Fitting a minibinder to a GerAC-like domain

How does a binder cover a surface where greasy side chains lie among charged and polar ones? Burying hydrocarbon is generally favorable, but a polar group taken out of water needs a new partner. The site here belongs to the Spore germination GerAC-like C-terminal domain-containing protein of an Oscillospiraceae bacterium.

Target sequence: MVLTKSKTKIKTSVVNGRPNFDIFVSCVADCTETSKIMNETFTPEVAENIKTASEKAVRKNIDETIKKCFTEFNKDPFGFDKRVKRADAEYYKAESGDWQSALQKAQYSITVTVKLRRAGDENMVPHS

Starting minibinder, 87 residues: SSSSFFASSRRGRRVLRRILRELEEYYERPSEERAERLARLAIEEGEKGEAPEFLILFLRAVAAGGLSREQIRRAIRSIRRALRRAQ

A model of the two together, with the target as the first chain:
């Protein structure tokens, strides 16, 4: 993914005896190039379509990464265990002896928002 | 705007010609294989960091099926025009 900046928030809870993660990712793509190619092709409609396609692609990549974390658990860039421990210490204590099994029961949702920034955004408001 | 012309360099023109070729092939006969080639091209050029970011994002969106034929055709026309002016 060629997006230049991302920010991730994960809301963690335990629901019906299962960890639950609501994952929110914000990405900003800097499209400050002002070439004629950009001006002729980067209409508001194209920008919206690129935004939607980028959101879908990022969501798919995150989904694949999380599934790998839940099945392999040799690296966890999101720190799911620490997040559950902070959110519900009693649940974590009860399940810590078989944490991989608890994590495999987890549920999650992924929401991705992509913002396309252009040169002179204050003077150009093509998105809404 | 300033004339930050990717097409004004020999390397930039070579990259644009490659992009144009792959877009034209996809436009004429869309297929999963041709979409994959566009995606790989976008990744390859995005990692180099030389191509305009909007163009990389455009290629990714085309590969994902997120753009209409008219939008792709407009981009093809614009790239052809940029290459002619750089000659």
């Amino acid at each position: 993914m060629v997006l230049t900046k991302s920010k991730t928030k994960i809301k963690t809870s335990v629901v019906n005896g299962r960890p639950n993660f609501d994952i929110f990712v914000s990405c900003v793509a800097d499209c400050t190039e002002t070439s004629k190619i950009m001006n002729e092709t980067f209409t508001p409609e194209v920008a919206e379509n690129i935004k939607t396609a980028s959101e879908k692609a990022v969501r798919k990549n995150i989904d694949e990464t999380i599934k790998k974390c839940f099945t392999e658990f040799n690296k966890d860039p999101f720190g799911f265990d620490k997040r559950v421990k902070r959110a519900d210490a009693e649940y974590y204590k009860a399940e810590s002896g078989d944490w991989q099994s608890a994590l495999q029961k987890a549920q999650y949702s992924i929401t991705v928002t992509v913002k396309l920034r252009r040169a002179g955004d204050e003077n150009m408001v093509p998105h809404s | 705007s300033s004339s930050s012309f990717f097409a004004s360099s020999r390397r930039g023109r070579r990259v644009l010609r490659r992009i144009l070729r792959e877009l034209e092939e996809y436009y004429e006969r869309p297929s999963e294989e041709r979409a994959e080639r566009l995606a790989r091209l976008a990744i390859e050029e995005g990692e180099k960091g030389e191509a305009p970011e909007f163009l990389i994002l455009f290629l990714r969106a085309v590969a994902a099926g997120g753009l209409s034929r008219e939008q792709i055709r407009r981009a093809i026309r614009s790239i052809r025009r940029a290459l002619r002016r750089a000659q």

All structures and binding outcomes here are computed, and none is measured. Each round edits the template, meaning the best design so far. Edited residues always belong to the binder.

Round 1. Problem: In helix 4, binder E53 rests against target D30. In helix 5, binder Q71 touches target V46 and hydrogen-bonds to target N49, while binder R81 forms a salt bridge with target E40. Does a variant with E53->L, Q71->A and R81->K bind better or worse than the template? Solution: Worse; predicted binding drops. The leucine reaches target V2, A29, D30 and C31, but the hydrogen bond and salt bridge vanish, and binder S78 also loses target E40. Those polar losses may outweigh the new packing, though no edit is isolated. The template stays.

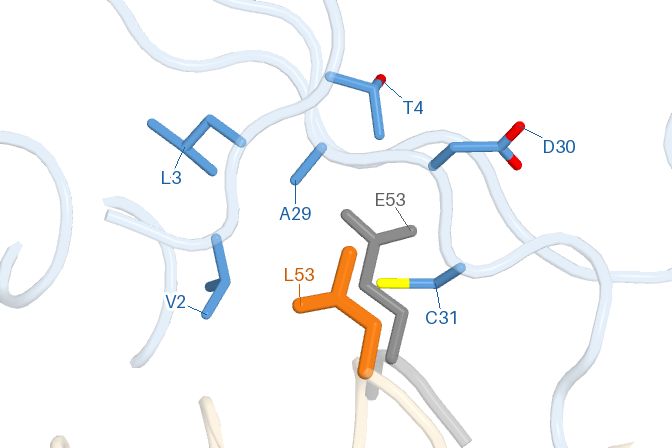
E53->L near target V2, A29, D30 and C31, with the old side chain gray, the new one orange and target residues blue. Each close-up shows one of several predicted models, with close polar atoms joined by dashes; a bond that most other predictions lack is treated as absent in the text.

Round 2. Problem: Binder E50 lies in a loop, with no lasting target contact. In which direction does E50->L push binding? Solution: Nowhere; the prediction stays about level. Binder A75 now meets target T41, but the leucine finds no partner, which probably explains the indifference. The edit is not kept.

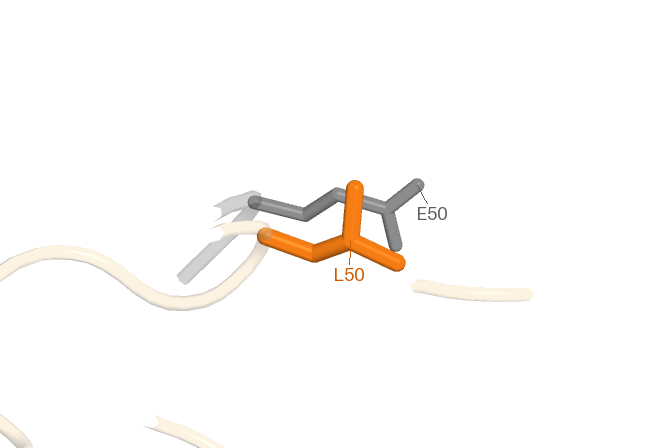
E50->L, with no target residue near enough to draw.

Round 3. Problem: In helix 5, binder S78 touches and hydrogen-bonds to target E40, while binder R77 and A86 make no steady contact. What would you expect from R77->K, S78->G and A86->L? Solution: Expect weaker binding, likely. The glycine only grazes target I37, the other new residues remain unengaged, and binder F58 loses target V46. New contacts with target L3 and T4 apparently fail to compensate. Glycine is the natural suspect, but this round cannot separate the edits.

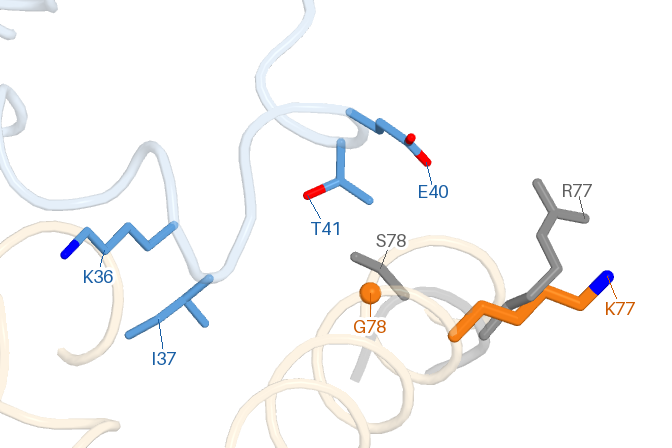
S78->G and R77->K near target K36, I37, E40 and T41.

Round 4. Problem: Binder S78 still holds target E40 in the template. Does S78->G alone belong under stronger binder, weaker binder or no change? Solution: Weaker binder, as modelled. The pose shifts, the glycine merely brushes target I37, and binder F54 gains target T34 while binder F58 loses target V46. Glycine offers no side chain for packing and tends to loosen helices, either of which could explain the cost.

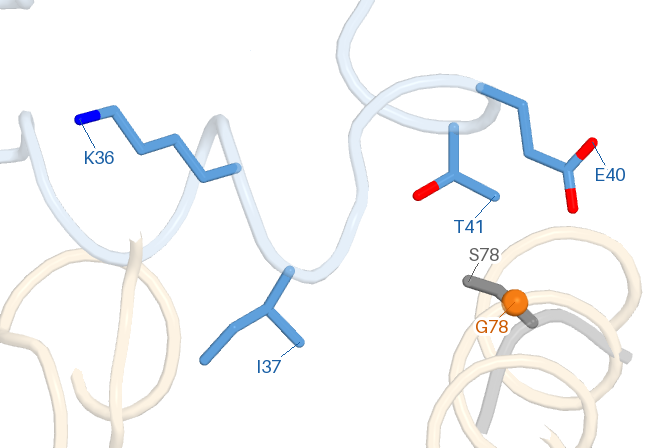
S78->G beside target K36, I37, E40 and T41.

Round 5. Problem: Binder R60 in helix 4 skims target M1, binder loop residue L67 leans on target N49, and binder S78 bonds to target E40. Can a variant with R60->E, L67->I and S78->G out-bind the template? Solution: No, it is predicted to fall short. The glutamate meets target M1 and hydrogen-bonds to the backbone of target V2, but isoleucine and glycine make only faint contacts. Since the glycine edit costs something alone, the effects of its companions remain uncertain.

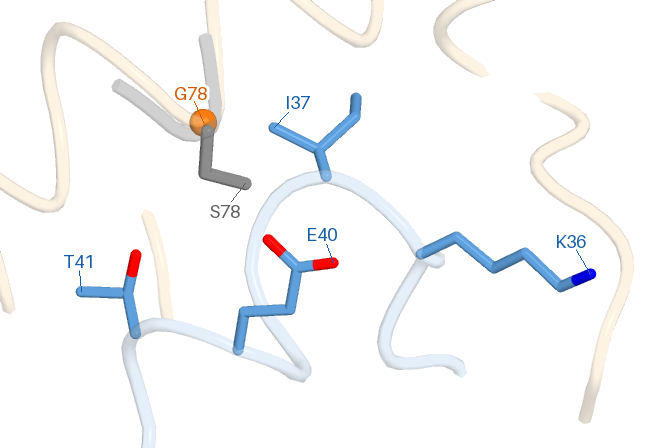
The S78->G edit of this round, with target K36, I37, E40 and T41.

Round 6. Problem: Binder A42 in helix 3 has no steady contact with the target. After A42->D, does the binder attach better than before? Solution: No, it is predicted to attach far less well, with no reliable placement on the target. Contacts do not explain this. Perhaps aspartate, charged and a poor helix former, disturbs the binder's own fold.

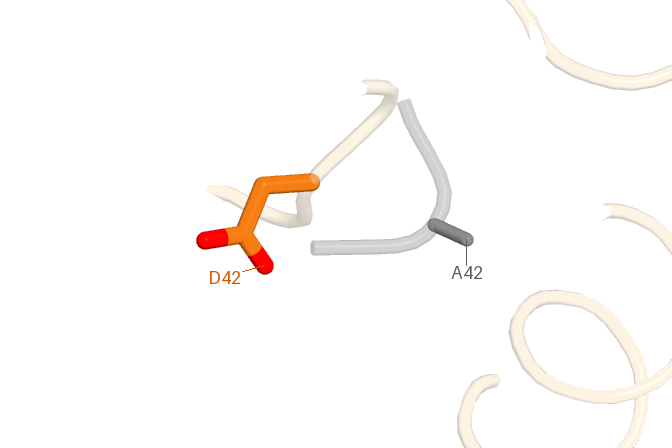
A42->D overlaid on the template's pose, with no target residue near enough to draw.

Round 7. Problem: Binder L67 touches target N49, and binder S78 bonds to target E40. Is binding better or worse with L67->V and S78->R? Solution: Far worse; predicted binding drops, and no dependable complex emerges. Valine shortens the loop residue's reach, and arginine may crowd a spot suited to something small, but either could be responsible. The starting design remains the template.

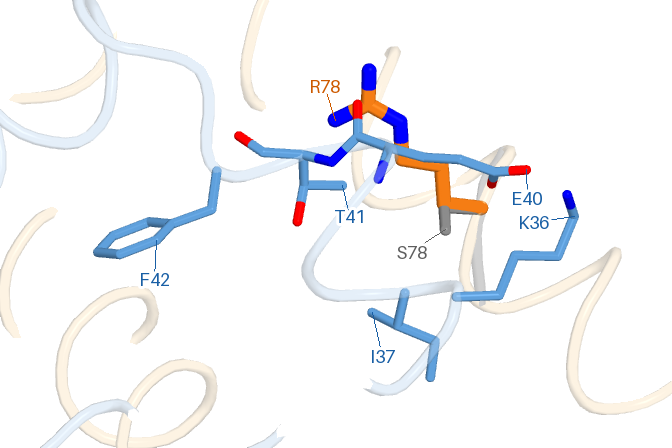
S78->R overlaid on the template's pose, near target K36, I37, E40, T41 and F42.

Round 8. Problem: Binder F54 in helix 4 lies against target M38, and binder S78 bonds to target E40. In which direction do F54->Y and S78->A push binding? Solution: Upward, in the prediction. The tyrosine nestles among target C31, M38, F42, V46 and I50, hydrogen-bonding to target T41 and to the backbone of target T41 and F42. Binder A78, L55 and F58 all meet target M38. Tyrosine plausibly suits a greasy pocket with a polar edge, while alanine, unlike glycine, favors a helix and keeps a methyl for packing. The credit cannot be divided, and both edits enter the template.

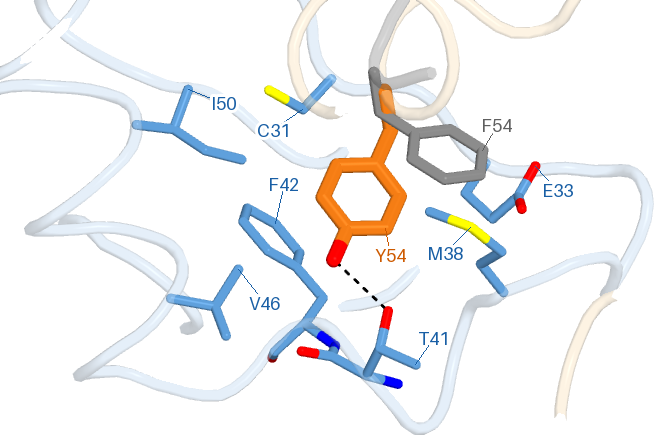
F54->Y among target C31, M38, T41, F42, V46 and I50.

Round 9. Problem: Binder L57 in helix 4 touches target V2. In helix 5, binder R81 pairs with target E40 and binder A82 touches target I37. What would you expect from L57->F, R81->Y and A82->E? Solution: Expect much weaker binding. The variant cannot be placed with confidence. Tyrosine cannot keep the salt bridge, glutamate brings charge to a greasy contact, and phenylalanine adds bulk, so any of them may contribute.

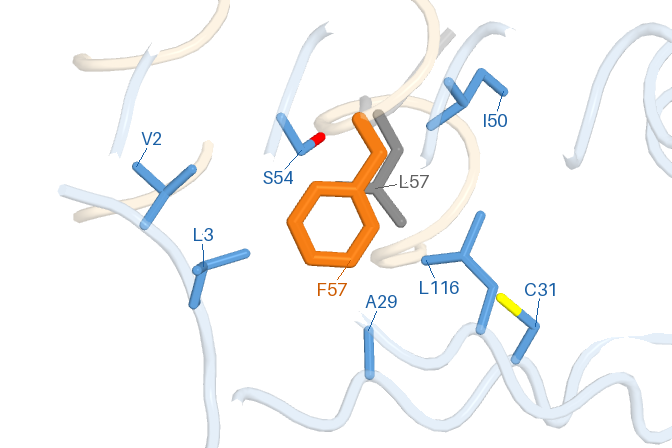
L57->F near target V2, L3, I50, S54 and L116.

Round 10. Problem: Binder Y54 fills its pocket and bonds to target T41 and F42, while binder A75 in helix 5 touches target M38. Sort Y54->F with A75->R into stronger binder, weaker binder or no change. Solution: A much weaker binder by prediction, with no trustworthy pose. Losing the hydroxyl may hurt, but the starting design docks with phenylalanine here, so crowding by arginine is also plausible.

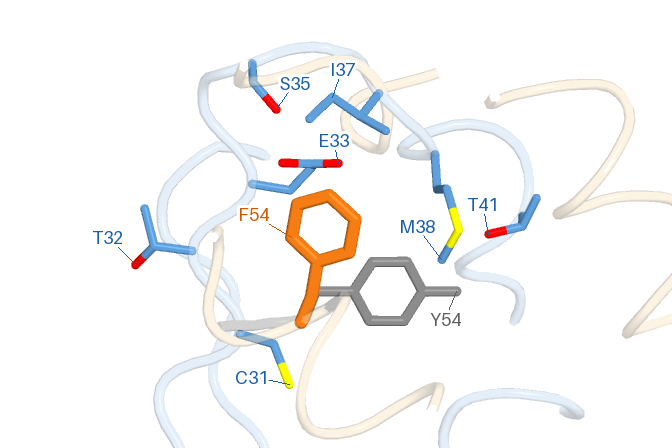
Y54->F overlaid on the template's pose, near target C31, E33, I37, M38 and T41.

Round 11. Problem: Binder L55 in helix 4 touches target M38, and binder Q71 engages target V46 and N49. Can a variant with L55->I and Q71->Y out-bind the template? Solution: No, it falls far short in the model, and its position is unresolved. A rigid ring may fail to replace glutamine's hydrogen bond, or isoleucine's branching near the backbone may upset packing. The round 8 design remains the template.

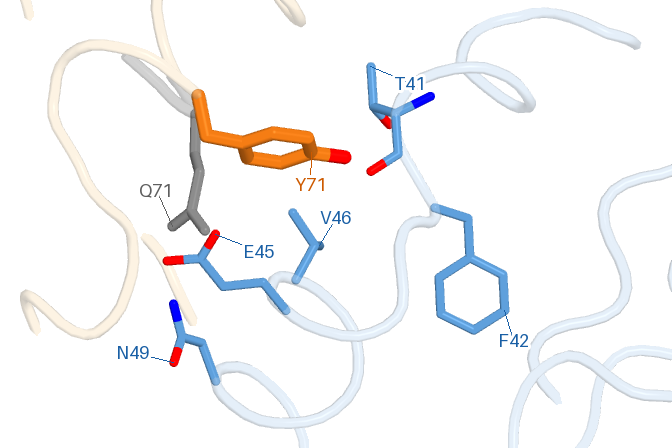
Q71->Y overlaid on the template's pose, near target T41, F42, E45, V46 and N49.

Round 12. Problem: In helix 1, binder S2 grazes target T34 and binder A7 touches target I37. Binder E53 sits against the similarly charged target D30. After S2->N, A7->L and E53->A, does the binder attach better? Solution: Yes, it is predicted to attach better. The alanine meets target V2, while the asparagine and leucine make only light contacts. Binder A78 gains target I37 and E40, and binder I79 gains target I37, although binder Y54 loses its bonds to the target backbone. Relief of charge repulsion may help, but it is not isolated, and round 1 removes the same charge in a losing combination. All three edits join the template.

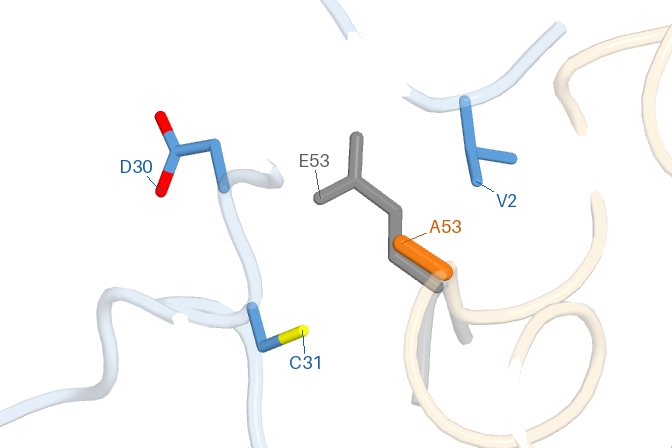
E53->A near target V2, D30 and C31.

Round 13. Problem: Binder Y54 touches target C31, M38, F42 and I50 and bonds to target T41, while binder L67 touches target N49. Is binding better or worse with Y54->F and L67->Y? Solution: Far worse; computed binding drops, leaving no convincing pose. The lost hydroxyl, a bulky ring in the loop, or both may be the cause. As in round 10, the return to phenylalanine is not tested alone.

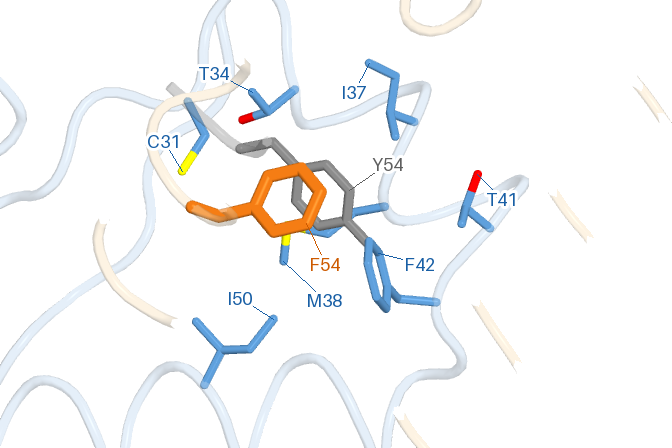
Y54->F near target C31, M38, T41, F42 and I50.

Round 14. Problem: Binder loop residue G66 lightly touches target N49. In which direction does G66->I push binding? Solution: Steeply downward, by prediction, and no reliable complex is found. The loop may need backbone angles that glycine adopts easily, or there may be no room for a branched side chain.

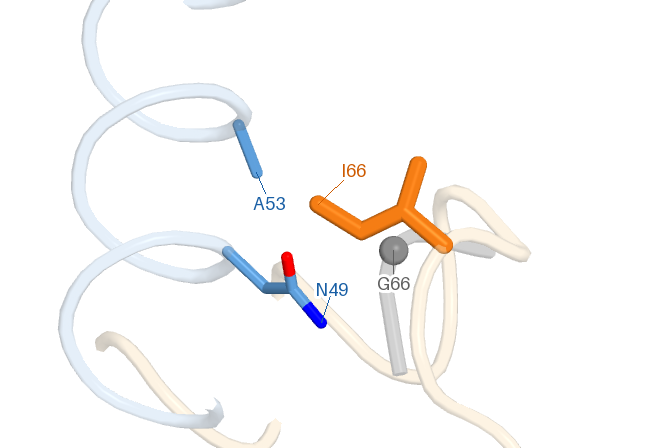
G66->I near target N49 and A53.

Round 15. Problem: Binder L57 now lies against target V2 and I50. What would you expect from L57->E? Solution: Expect weaker binding, likely. The glutamate loses target V2 and only skims target I50 and S54. A carboxylate prefers water and is probably a poor substitute for leucine on this nonpolar patch. The round 12 design remains the template.

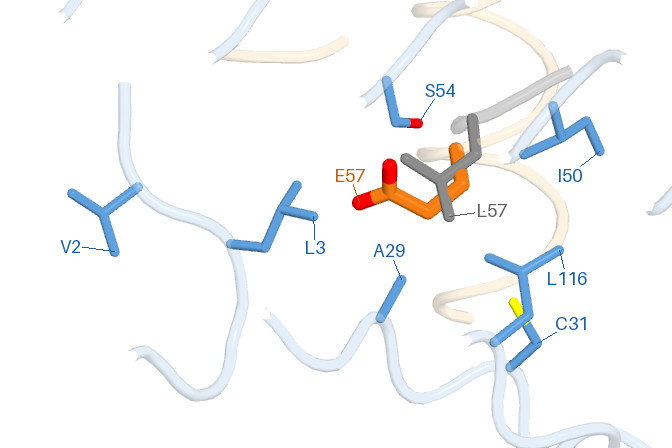
L57->E near target V2, L3, I50, S54 and L116.

Round 16. Problem: Binder L67 rests on target N49 from the loop between helices 4 and 5. Sort L67->M into stronger binder, weaker binder or no change. Solution: Stronger binder, as predicted. The methionine touches both target N49 and I50, the backbone of binder G66 gains a hydrogen bond to target N49, and binder S1 meets target E33. A longer, unbranched side chain probably reaches further while letting the loop settle. The edit is kept.

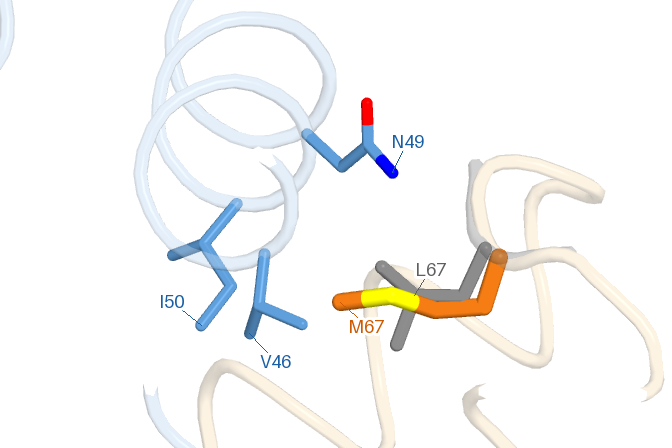
L67->M near target V46, N49 and I50.

The best design overall comes from round 16 and is predicted to bind far better than the start. It carries S2->N, A7->L, E53->A, F54->Y, L67->M and S78->A.

Final sequence: SNSSFFLSSRRGRRVLRRILRELEEYYERPSEERAERLARLAIEEGEKGEAPAYLILFLRAVAAGGMSREQIRRAIRAIRRALRRAQ

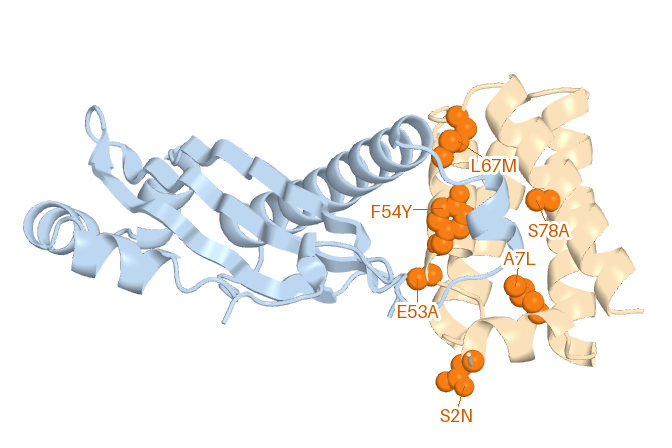
The whole final complex, with the target pale blue, the binder pale orange and side chains that differ from the start as orange spheres.

The predictions favor a nonpolar center with polar partners around its rim. On binder helix 4, that means tyrosine at 54, packing beside target M38 and F42 and bonding to target T41, with binder L57, F58 and A61 covering target I50. In the following loop, they favor glycine at 66 and flexible methionine at 67, beside target N49. On helix 5, binder Q71 bonds to target N49, binder R81 pairs with target E40, and small alanines at binder positions 78 and 82 fit against target I37. Alanine at binder position 53 avoids an acid beside target D30, though this preference, like those at 54, 71, 81 and 82, rests on combined edits.

Single edits argue against aspartate at binder position 42, glutamate at 57, isoleucine at 66 and glycine at 78. Less certainly, the predictions also discourage bulky charged residues at binder positions 75, 78 and 82, and giving up the polar links to target E40 and N49.